Designing a Minibinder for the Strands of Phloem Protein 2

A site built largely of beta strands poses a double chemical problem. Its backbone amides and carbonyls need hydrogen-bonding partners in the right register, while its side chains, some greasy and some charged, need compatible neighbours. The target here is phloem protein 2 from Pentapetalae, and the binder is a miniprotein of 93 residues. All structures and outcomes below are a model's predictions, and none is a laboratory measurement.

Target sequence: MAELLNVCWLDVHGRFDMSKLSLGMTYEVAFVILIRSSGYGWQIPVNFRLTLSDGTKQEHKENLMEKPRGDWIEIKAGELSTSKHKEGEMEVYMFEHGGHWKSGLVLKGVLIRPKN

Starting binder sequence: NKKSKRPPEILRRHLKIRAPVEILEKKSDGKYKVKAFAPLRFWDDNGKASDFDGPANIDPKTRKKKGGVFEVELDEDDNLVIEIPQKDKVLNQ

A model of the two together, with the target as the first chain:
């Protein structure tokens, strides 16, 4: 796990080899995070993006200030389908580049979970 | 004799954190002498904590620099890349 103790330029990403997944599935992709009760700066929306191997993107913003603190939460970045193929890499991003200070975000990882 | 057909969940833990840097010098070996601020804490699977003692440590409690200047590679966007030192985990169904 990693805790971002103090950051003004939030940029977390991962790449995942889709060949490790099963064919014919829909997977949910979510960041698993904890926001400490003492944390601050989360009133500015944070971007979440899933980029698939074909270049298509799923992106939205989340107001993390509205989320429960002190407990692990899942923030959906997007979904991917392995119905046709599972070649190449997907990329998943959590970022906010606005330059205001943010504190107390703990990153457990990115959960890739079958939905069906 | 019946097997479970549900695929496992995967927890991707080997993630990357990017941090912007102040480039002080571009060296002939392709590395950069930089100043950066990336106060991070890691936990291993045993719950042992360590602070990132990498290229640009500022003590978050005191706000004092711990060394300030480092020689590093940068990515294509001139960012410092910090890898989270944990392997992915396959979760049982």
């Amino acid at each position: 796990m990693a805790e971002l103790l103090n950051v003004c330029w939030l940029d977390v990403h991962g790449r995942f080899d889709m060949s490790k997944l099963s064919l014919g599935m829909t997977y949910e992709v979510a960041f698993v995070i904890l926001i400490r009760s003492s944390g601050y700066g989360w009133q500015i929306p944070v971007n979440f993006r899933l980029t698939l191997s074909d270049g298509t993107k799923q992106e939205h913003k989340e107001n993390l200030m509205e989320k429960p603190r002190g407990d692990w939460i899942e923030i959906k970045a997007g979904e991917l389908s392995t119905s046709k193929h599972k070649e190449g890499e997907m990329e998943v991003y959590m970022f906010e580049h606005g330059g205001h200070w943010k504190s107390g975000l703990v990153l457990k990882g990115v959960l890739i979970r079958p939905k069906n | 004799n019946k097997k479970s057909k549900r695929p496992p969940e995967i927890l991707r833990r080997h993630l990357k954190i990017r941090a912007p840097v102040e480039i002080l010098e571009k060296k002939s070996d392709g590395k950069y002498k930089v100043k950066a601020f990336a106060p991070l804490r890691f936990w291993d699977d045993n719950g042992k904590a360590s602070d990132f003692d990498g290229p640009a440590n500022i003590d978050p409690k005191t706000r004092k620099k711990k060394g300030g200047v480092f020689e590093v590679e940068l990515d294509e966007d001139d960012n410092l890349v910090i890898e989270i030192p944990q392997k992915d985990k396959v979760l049982n169904q």

The starting binder, which is the initial running best, pairs its strands with the target around Met1 to Leu5, Asp11 to His13 and Val110 to Ile112. Each design is made from the running best and compared with it. Swapped residues always belong to the binder, and target residues are identified as such.

The first design changes Arg6 to Leu and Arg18 to Asn. Arg6, in a loop, hydrogen-bonds to the backbone of target Pro114 and Asn116, while Arg18, in a strand, pairs with target Asp11 and forms a salt bridge to it. The design ranks far worse and is dropped. The model can no longer place the binder with confidence. Losing these polar anchors is a plausible cause, though neither swap is tested alone.

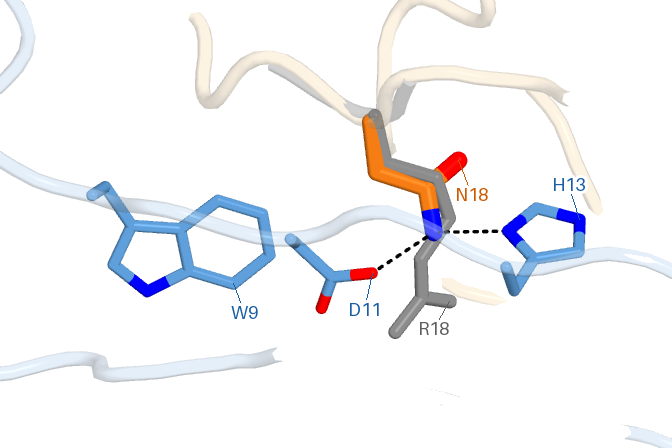
Arg18 to Asn near target Trp9, Asp11 and His13, with the old side chain gray, the new one orange and target residues blue. Only one of the repeated predictions is pictured each time, with dashes for its possible hydrogen bonds; the discussion ignores those that don't recur across predictions.

The second design combines Arg12 to Leu, Lys35 to Glu and Phe42 to Tyr. Arg12 pairs with target Val110 and hydrogen-bonds to the backbone of target Arg15. Phe42 rests on target Ala2, and Lys35 has no lasting contact. The result ranks better and becomes the running best. Leu12 keeps the pairing and lies against target Phe16, Val110 and Ile112, while the other two positions gain no contacts. A hydrocarbon side chain probably suits this greasy patch better than a charged one, but the credit belongs to the swaps as a set.

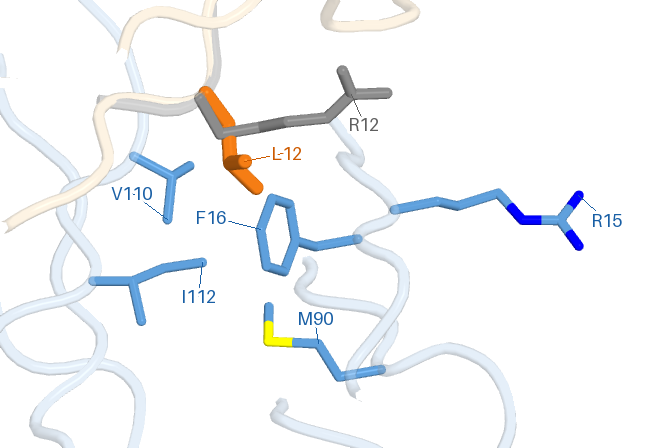
Arg12 to Leu among target Arg15, Phe16, Val110 and Ile112.

Next come Pro7 to Leu and Leu40 to Lys. The loop residue Pro7 sits against target Ser22, Met25 and Pro114, and Leu40 only grazes target Glu3 to Leu5. These swaps are expected to hurt and are discarded. Leu7 keeps the proline's partners and Lys40 touches target Leu5, but binder Pro39 loses its backbone bond to that leucine. Other nearby contacts also go, suggesting that the strand is less well seated.

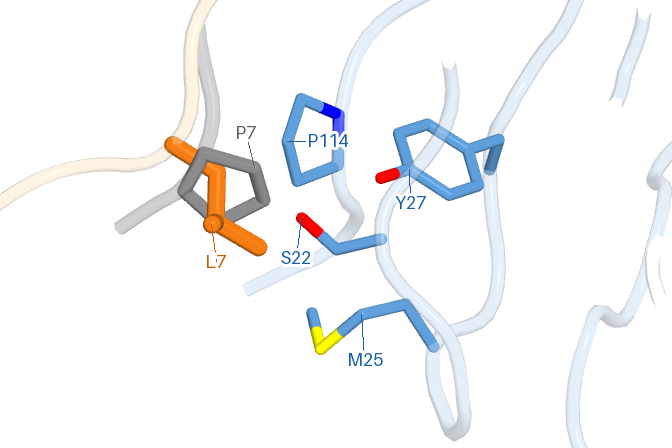
Pro7 to Leu beside target Ser22, Met25 and Pro114.

The fourth design changes Pro39 to Lys and Glu71 to Asp. Pro39 lies in a strand, bonded through its backbone to target Leu5 and touching target Asn6, whereas Glu71 makes no steady contact. This design is superior by the score, and both swaps carry forward. Lys39 makes backbone bonds to target Leu5 and Asn6, and binder Phe37 now pairs with target Cys8. Proline lacks an amide hydrogen, so replacing it probably lets the pairing extend, although a contribution from Asp71 cannot be excluded.

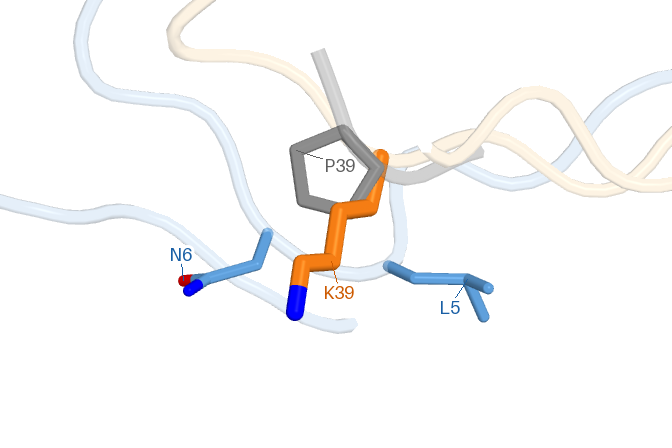
Pro39 to Lys alongside target Leu5 and Asn6.

Arg6 to Phe is then joined with Glu9 to Leu. Arg6 still bonds to the target's C-terminal backbone, and Glu9 leans on target Arg113. The design ranks about the same and is not retained. Phe6 merely brushes target Ser22, while Leu9 contacts target Leu111, Arg113 and Pro114. New packing may offset the lost hydrogen bonds, and Arg6 appears replaceable in this setting.

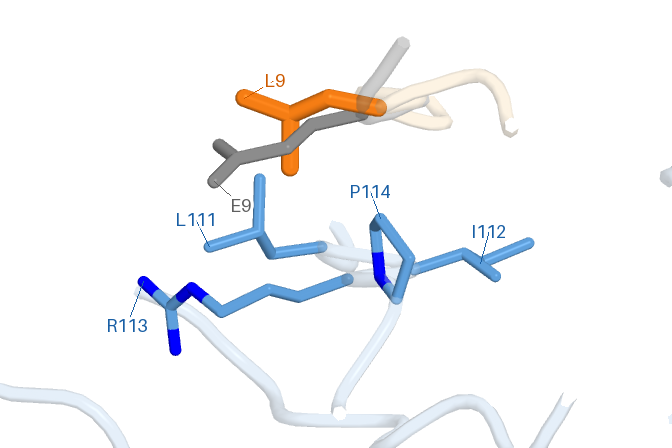
Glu9 to Leu near target Leu111, Arg113 and Pro114.

The sixth design makes Ile10 to Leu and Gln86 to Tyr. Ile10 pairs with target Ile112 and packs against it and target Phe16, while Gln86 hydrogen-bonds to the backbone of target Met1. The design is inferior by the score and is set aside. Leu10 keeps the pairing but loses the packing with Ile112, and Tyr86 touches Met1 without the hydrogen bond. Either loss could matter, as could isoleucine's greater preference for strands.

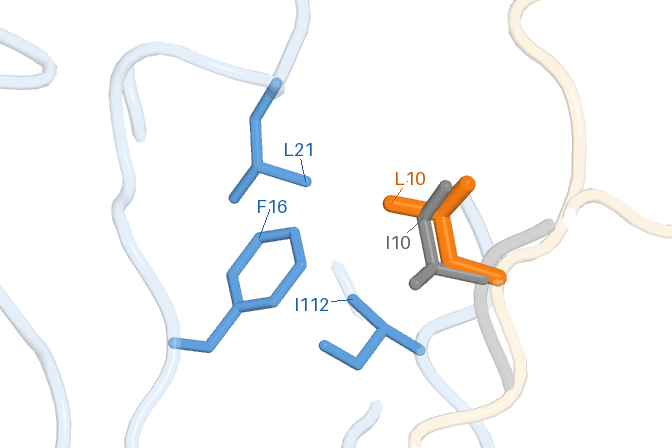
Ile10 to Leu beside target Phe16, Leu21 and Ile112.

Arg6 to Tyr, Ile17 to Ala and Arg41 to Phe follow together. Arg6 holds the target's C-terminal backbone, Ile17 touches target Leu4, and Arg41 pairs with target Glu3 while lying across target Leu5. The combination is expected to hurt greatly and is dropped. Tyr6 finds no steady partner, Ala17 no longer reaches Leu4, and binder Phe37 loses its bond to target Cys8. Phe41 keeps the arginine's contacts, so lost bulk at position 17 is one possible cause, and lost charge near target Glu3 is another.

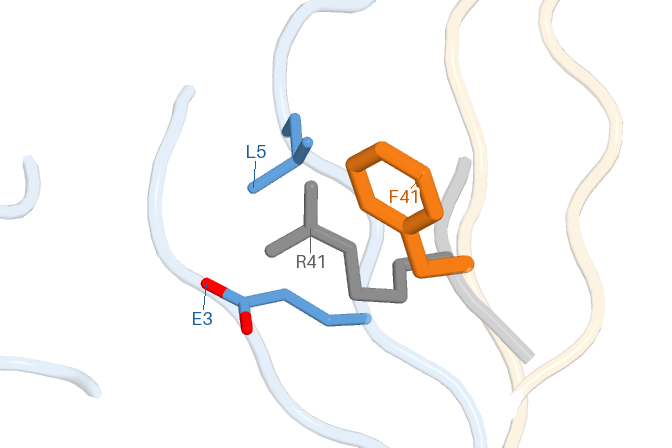
Arg41 to Phe next to target Glu3 and Leu5.

The eighth design changes only Arg18 to Lys, at the position paired with target Asp11. Its rank is essentially unchanged, and arginine stays. Lys18 preserves the backbone bond and packs against target Trp9 and Asp11. Either long, positive side chain seems to serve beside this aspartate.

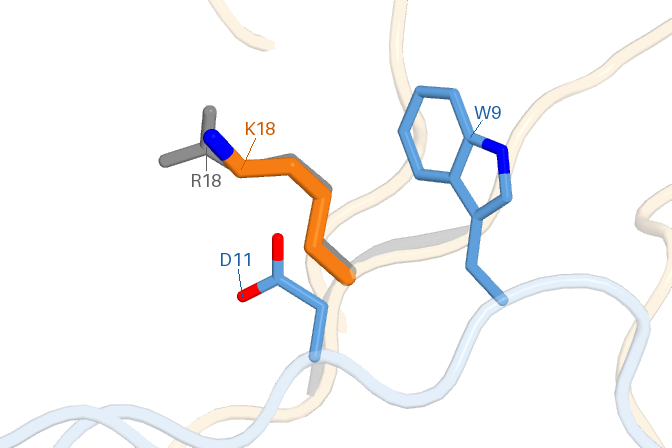
Arg18 to Lys beside target Trp9 and Asp11.

The next swaps are Ile17 to Gln and Arg41 to Tyr, replacing the side chains that touch target Leu4 and Leu5, respectively. The design ranks far worse and is not kept. Tyr41 retains its contacts, but Gln17 leaves Leu4 and hydrogen-bonds to the backbone of target Trp9 and Asp11. The binder shifts, and its Phe37 separates from target Cys8 and Trp101. A polar group at a hydrophobic position may disturb the fit, though the effect of removing Arg41 again cannot be separated.

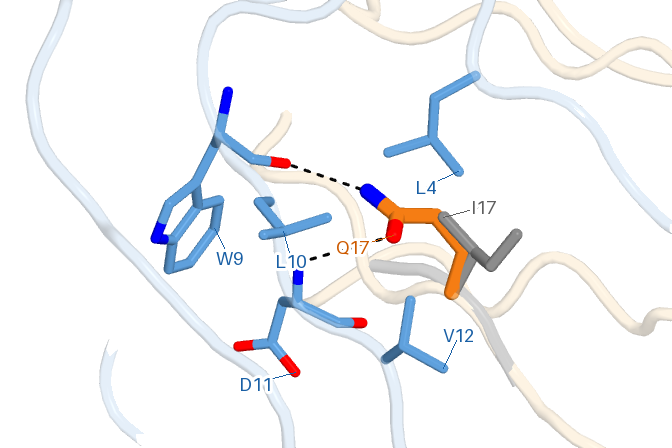
Ile17 to Gln near target Leu4, Trp9 and Asp11.

The tenth design changes Pro7 to Trp and Phe37 to Arg. Pro7 touches target Ser22 and Met25, and Phe37 pairs with target Cys8 and contacts target Trp101. The score is about level, so the running best stands. Trp7 also reaches target Pro114, and Arg37 keeps the phenylalanine's contacts. Both loop positions appear tolerant, perhaps because arginine's long stem can stand in for the ring and backbone pairing needs no particular side chain.

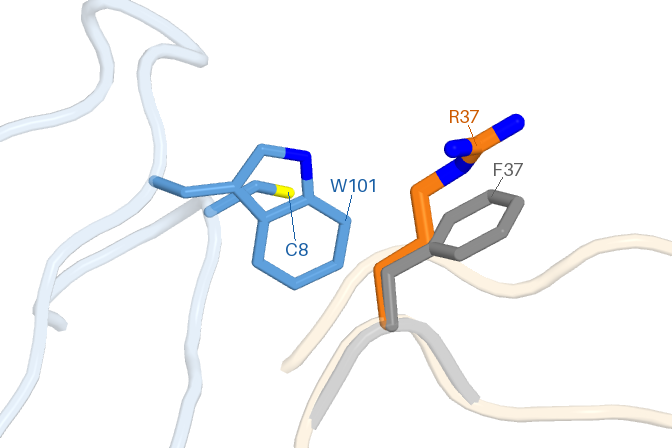
Phe37 to Arg with target Cys8 and Trp101.

Leu12 to Lys, Lys39 to Pro and Asn79 to Asp make up the next design. Leu12 sits on target Phe16 and Val110, Lys39 pairs with target Leu5 and Asn6, and Asn79 touches target Trp9. This design is far inferior by the score and is discarded. No reliable binding arrangement emerges. Charge returns to the greasy patch and proline to the strand, which may undo the earlier gains, while the new charge beside Trp9 could add to the damage.

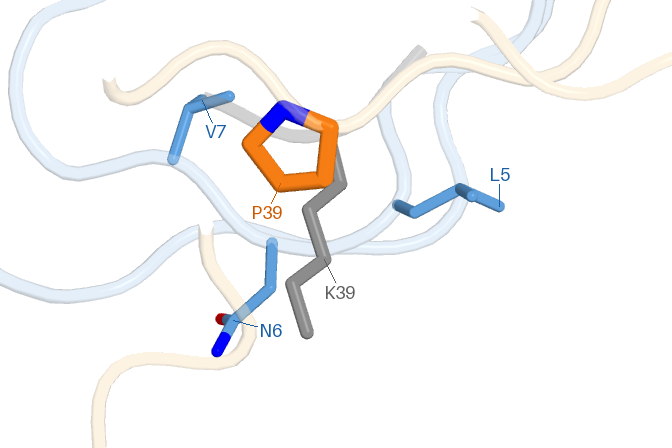
Lys39 to Pro alongside target Leu5, Asn6 and Val7.

The twelfth design is Arg13 to Gln alone, at a loop residue that scarcely reaches target Lys108. It is expected neither to help nor to hurt and is not adopted. Gln13 hydrogen-bonds to the backbone of Lys108, but an exposed bond may gain little over bonding to water.

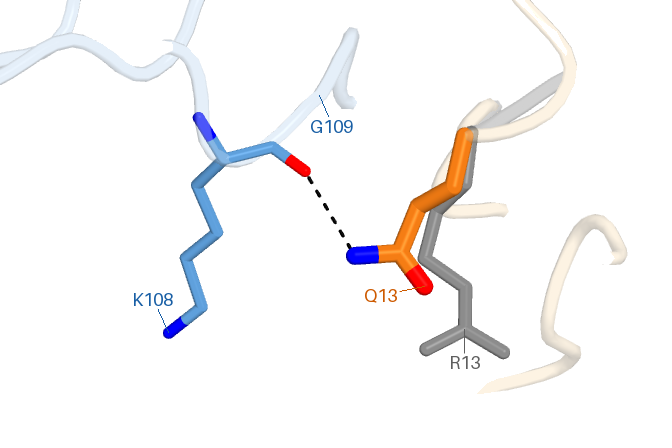
Arg13 to Gln near target Lys108 and Gly109.

Pro60 to Val alters a loop residue with no steady target contact. The design ranks better and becomes the running best. Val60 makes no steady contact either, so the interface does not explain the gain. An effect on the binder's own fold is possible.

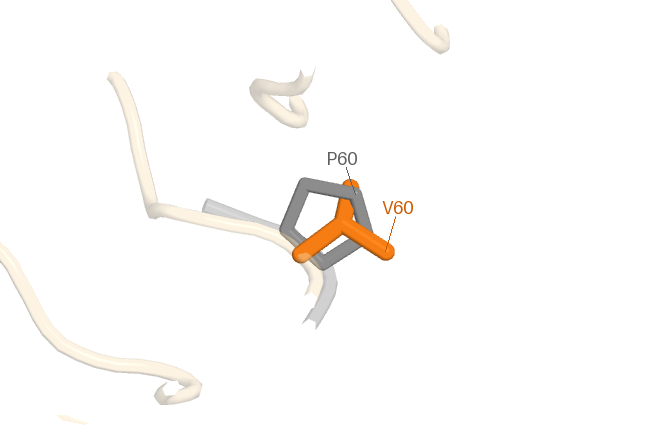
Pro60 to Val, with no target residue close enough to be drawn.

The fourteenth design changes Leu12 to Phe, where leucine contacts target Phe16, Val110 and Ile112. It ranks about equally, and leucine remains. The ring keeps Phe16 and Val110 and adds target Gly14, Arg15 and Val92, but gives up Ile112. The patch apparently accepts either hydrophobic shape without rewarding extra bulk.

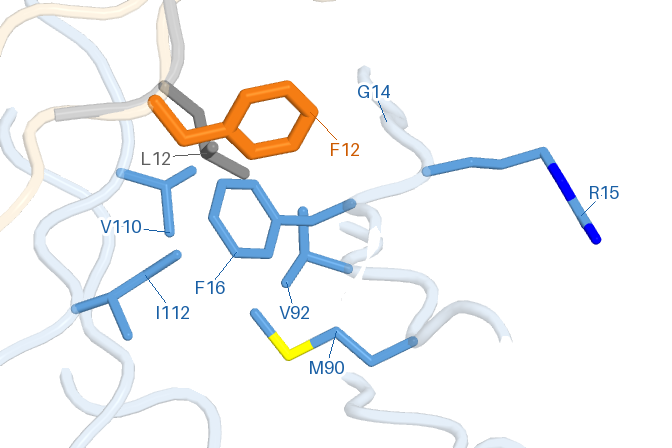
Leu12 to Phe among target Gly14, Arg15, Phe16, Val92, Val110 and Ile112.

Leu12 to Phe then appears with Leu15 to Lys and Arg41 to Ala. Leu12 occupies the same patch, Leu15 touches target Val12 and Val110, and Arg41 pairs with target Glu3 and covers target Leu5. A large loss in rank follows, and the design is dropped. Lys15 leaves the valines for target Leu107. Ala41 keeps its contacts, but binder Ile84 and Gln86 release the target's N-terminus. Since Phe12 alone is neutral, the charge at 15 or the shortening at 41 is the likelier cause.

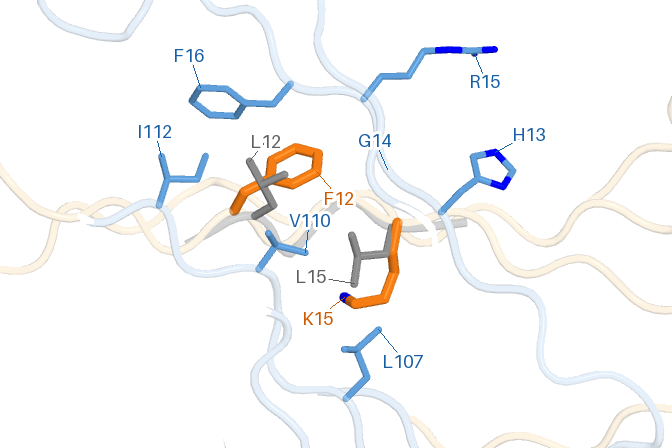
Leu12 to Phe and Leu15 to Lys near target Phe16, Leu107, Val110 and Ile112.

The sixteenth design changes Ala38 to Leu and Asn79 to Phe. Ala38 skims target Asn6 and Val7, and Asn79 touches target Trp9. The ranking hardly moves, and neither swap is kept. Leu38 packs against Val7 and Phe79 against Trp9, but binder Phe37 loses its bond to target Cys8 and binder Leu40 leaves target Leu4. The gains and losses may cancel.

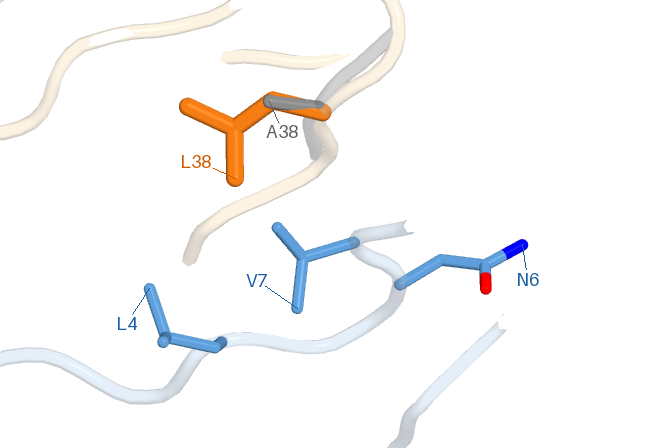
Ala38 to Leu beside target Leu4, Asn6 and Val7.

The overall best is the thirteenth design, carrying Arg12 to Leu, Lys35 to Glu, Pro39 to Lys, Phe42 to Tyr, Pro60 to Val and Glu71 to Asp. It ranks far better than the start, and its interface is predicted with confidence.

Final binder sequence: NKKSKRPPEILLRHLKIRAPVEILEKKSDGKYKVEAFAKLRYWDDNGKASDFDGPANIDVKTRKKKGGVFDVELDEDDNLVIEIPQKDKVLNQ

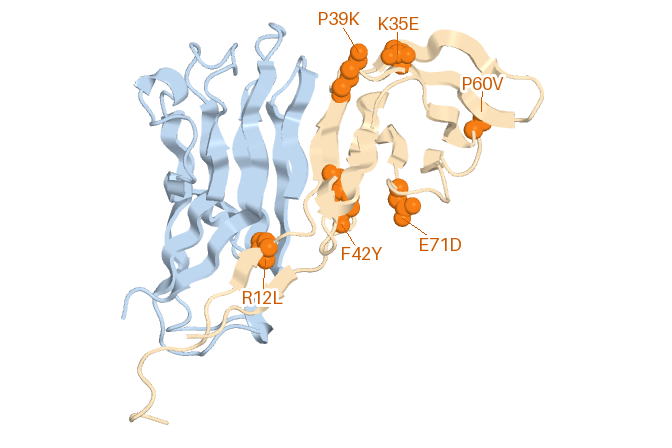
The whole final complex, with the target pale blue, the binder pale orange and the side chains that differ from the start as orange spheres.

For this target, the predictions favor backbone pairing supported by hydrophobic packing. Binder positions 10 and 12 pair with target Ile112 and Val110, positions 16 and 18 with target His13 and Asp11, and positions 37, 39, 41 and 43 with the target stretch from Cys8 back to Met1. Position 12 is best served by Leu or Phe against target Phe16, position 18 by Arg or Lys beside target Asp11, and position 39 by a residue with a free backbone amide. On evidence from combined swaps only, the predictions also favor keeping Ile10, Leu15, Ile17, Leu40, Arg41 and Gln86, whereas positions 7 and 37 seem more permissive. They weigh against proline at 39, charge at 12 or 15, and small or polar side chains at 17, and they give little reason to add bulk merely to gain contacts.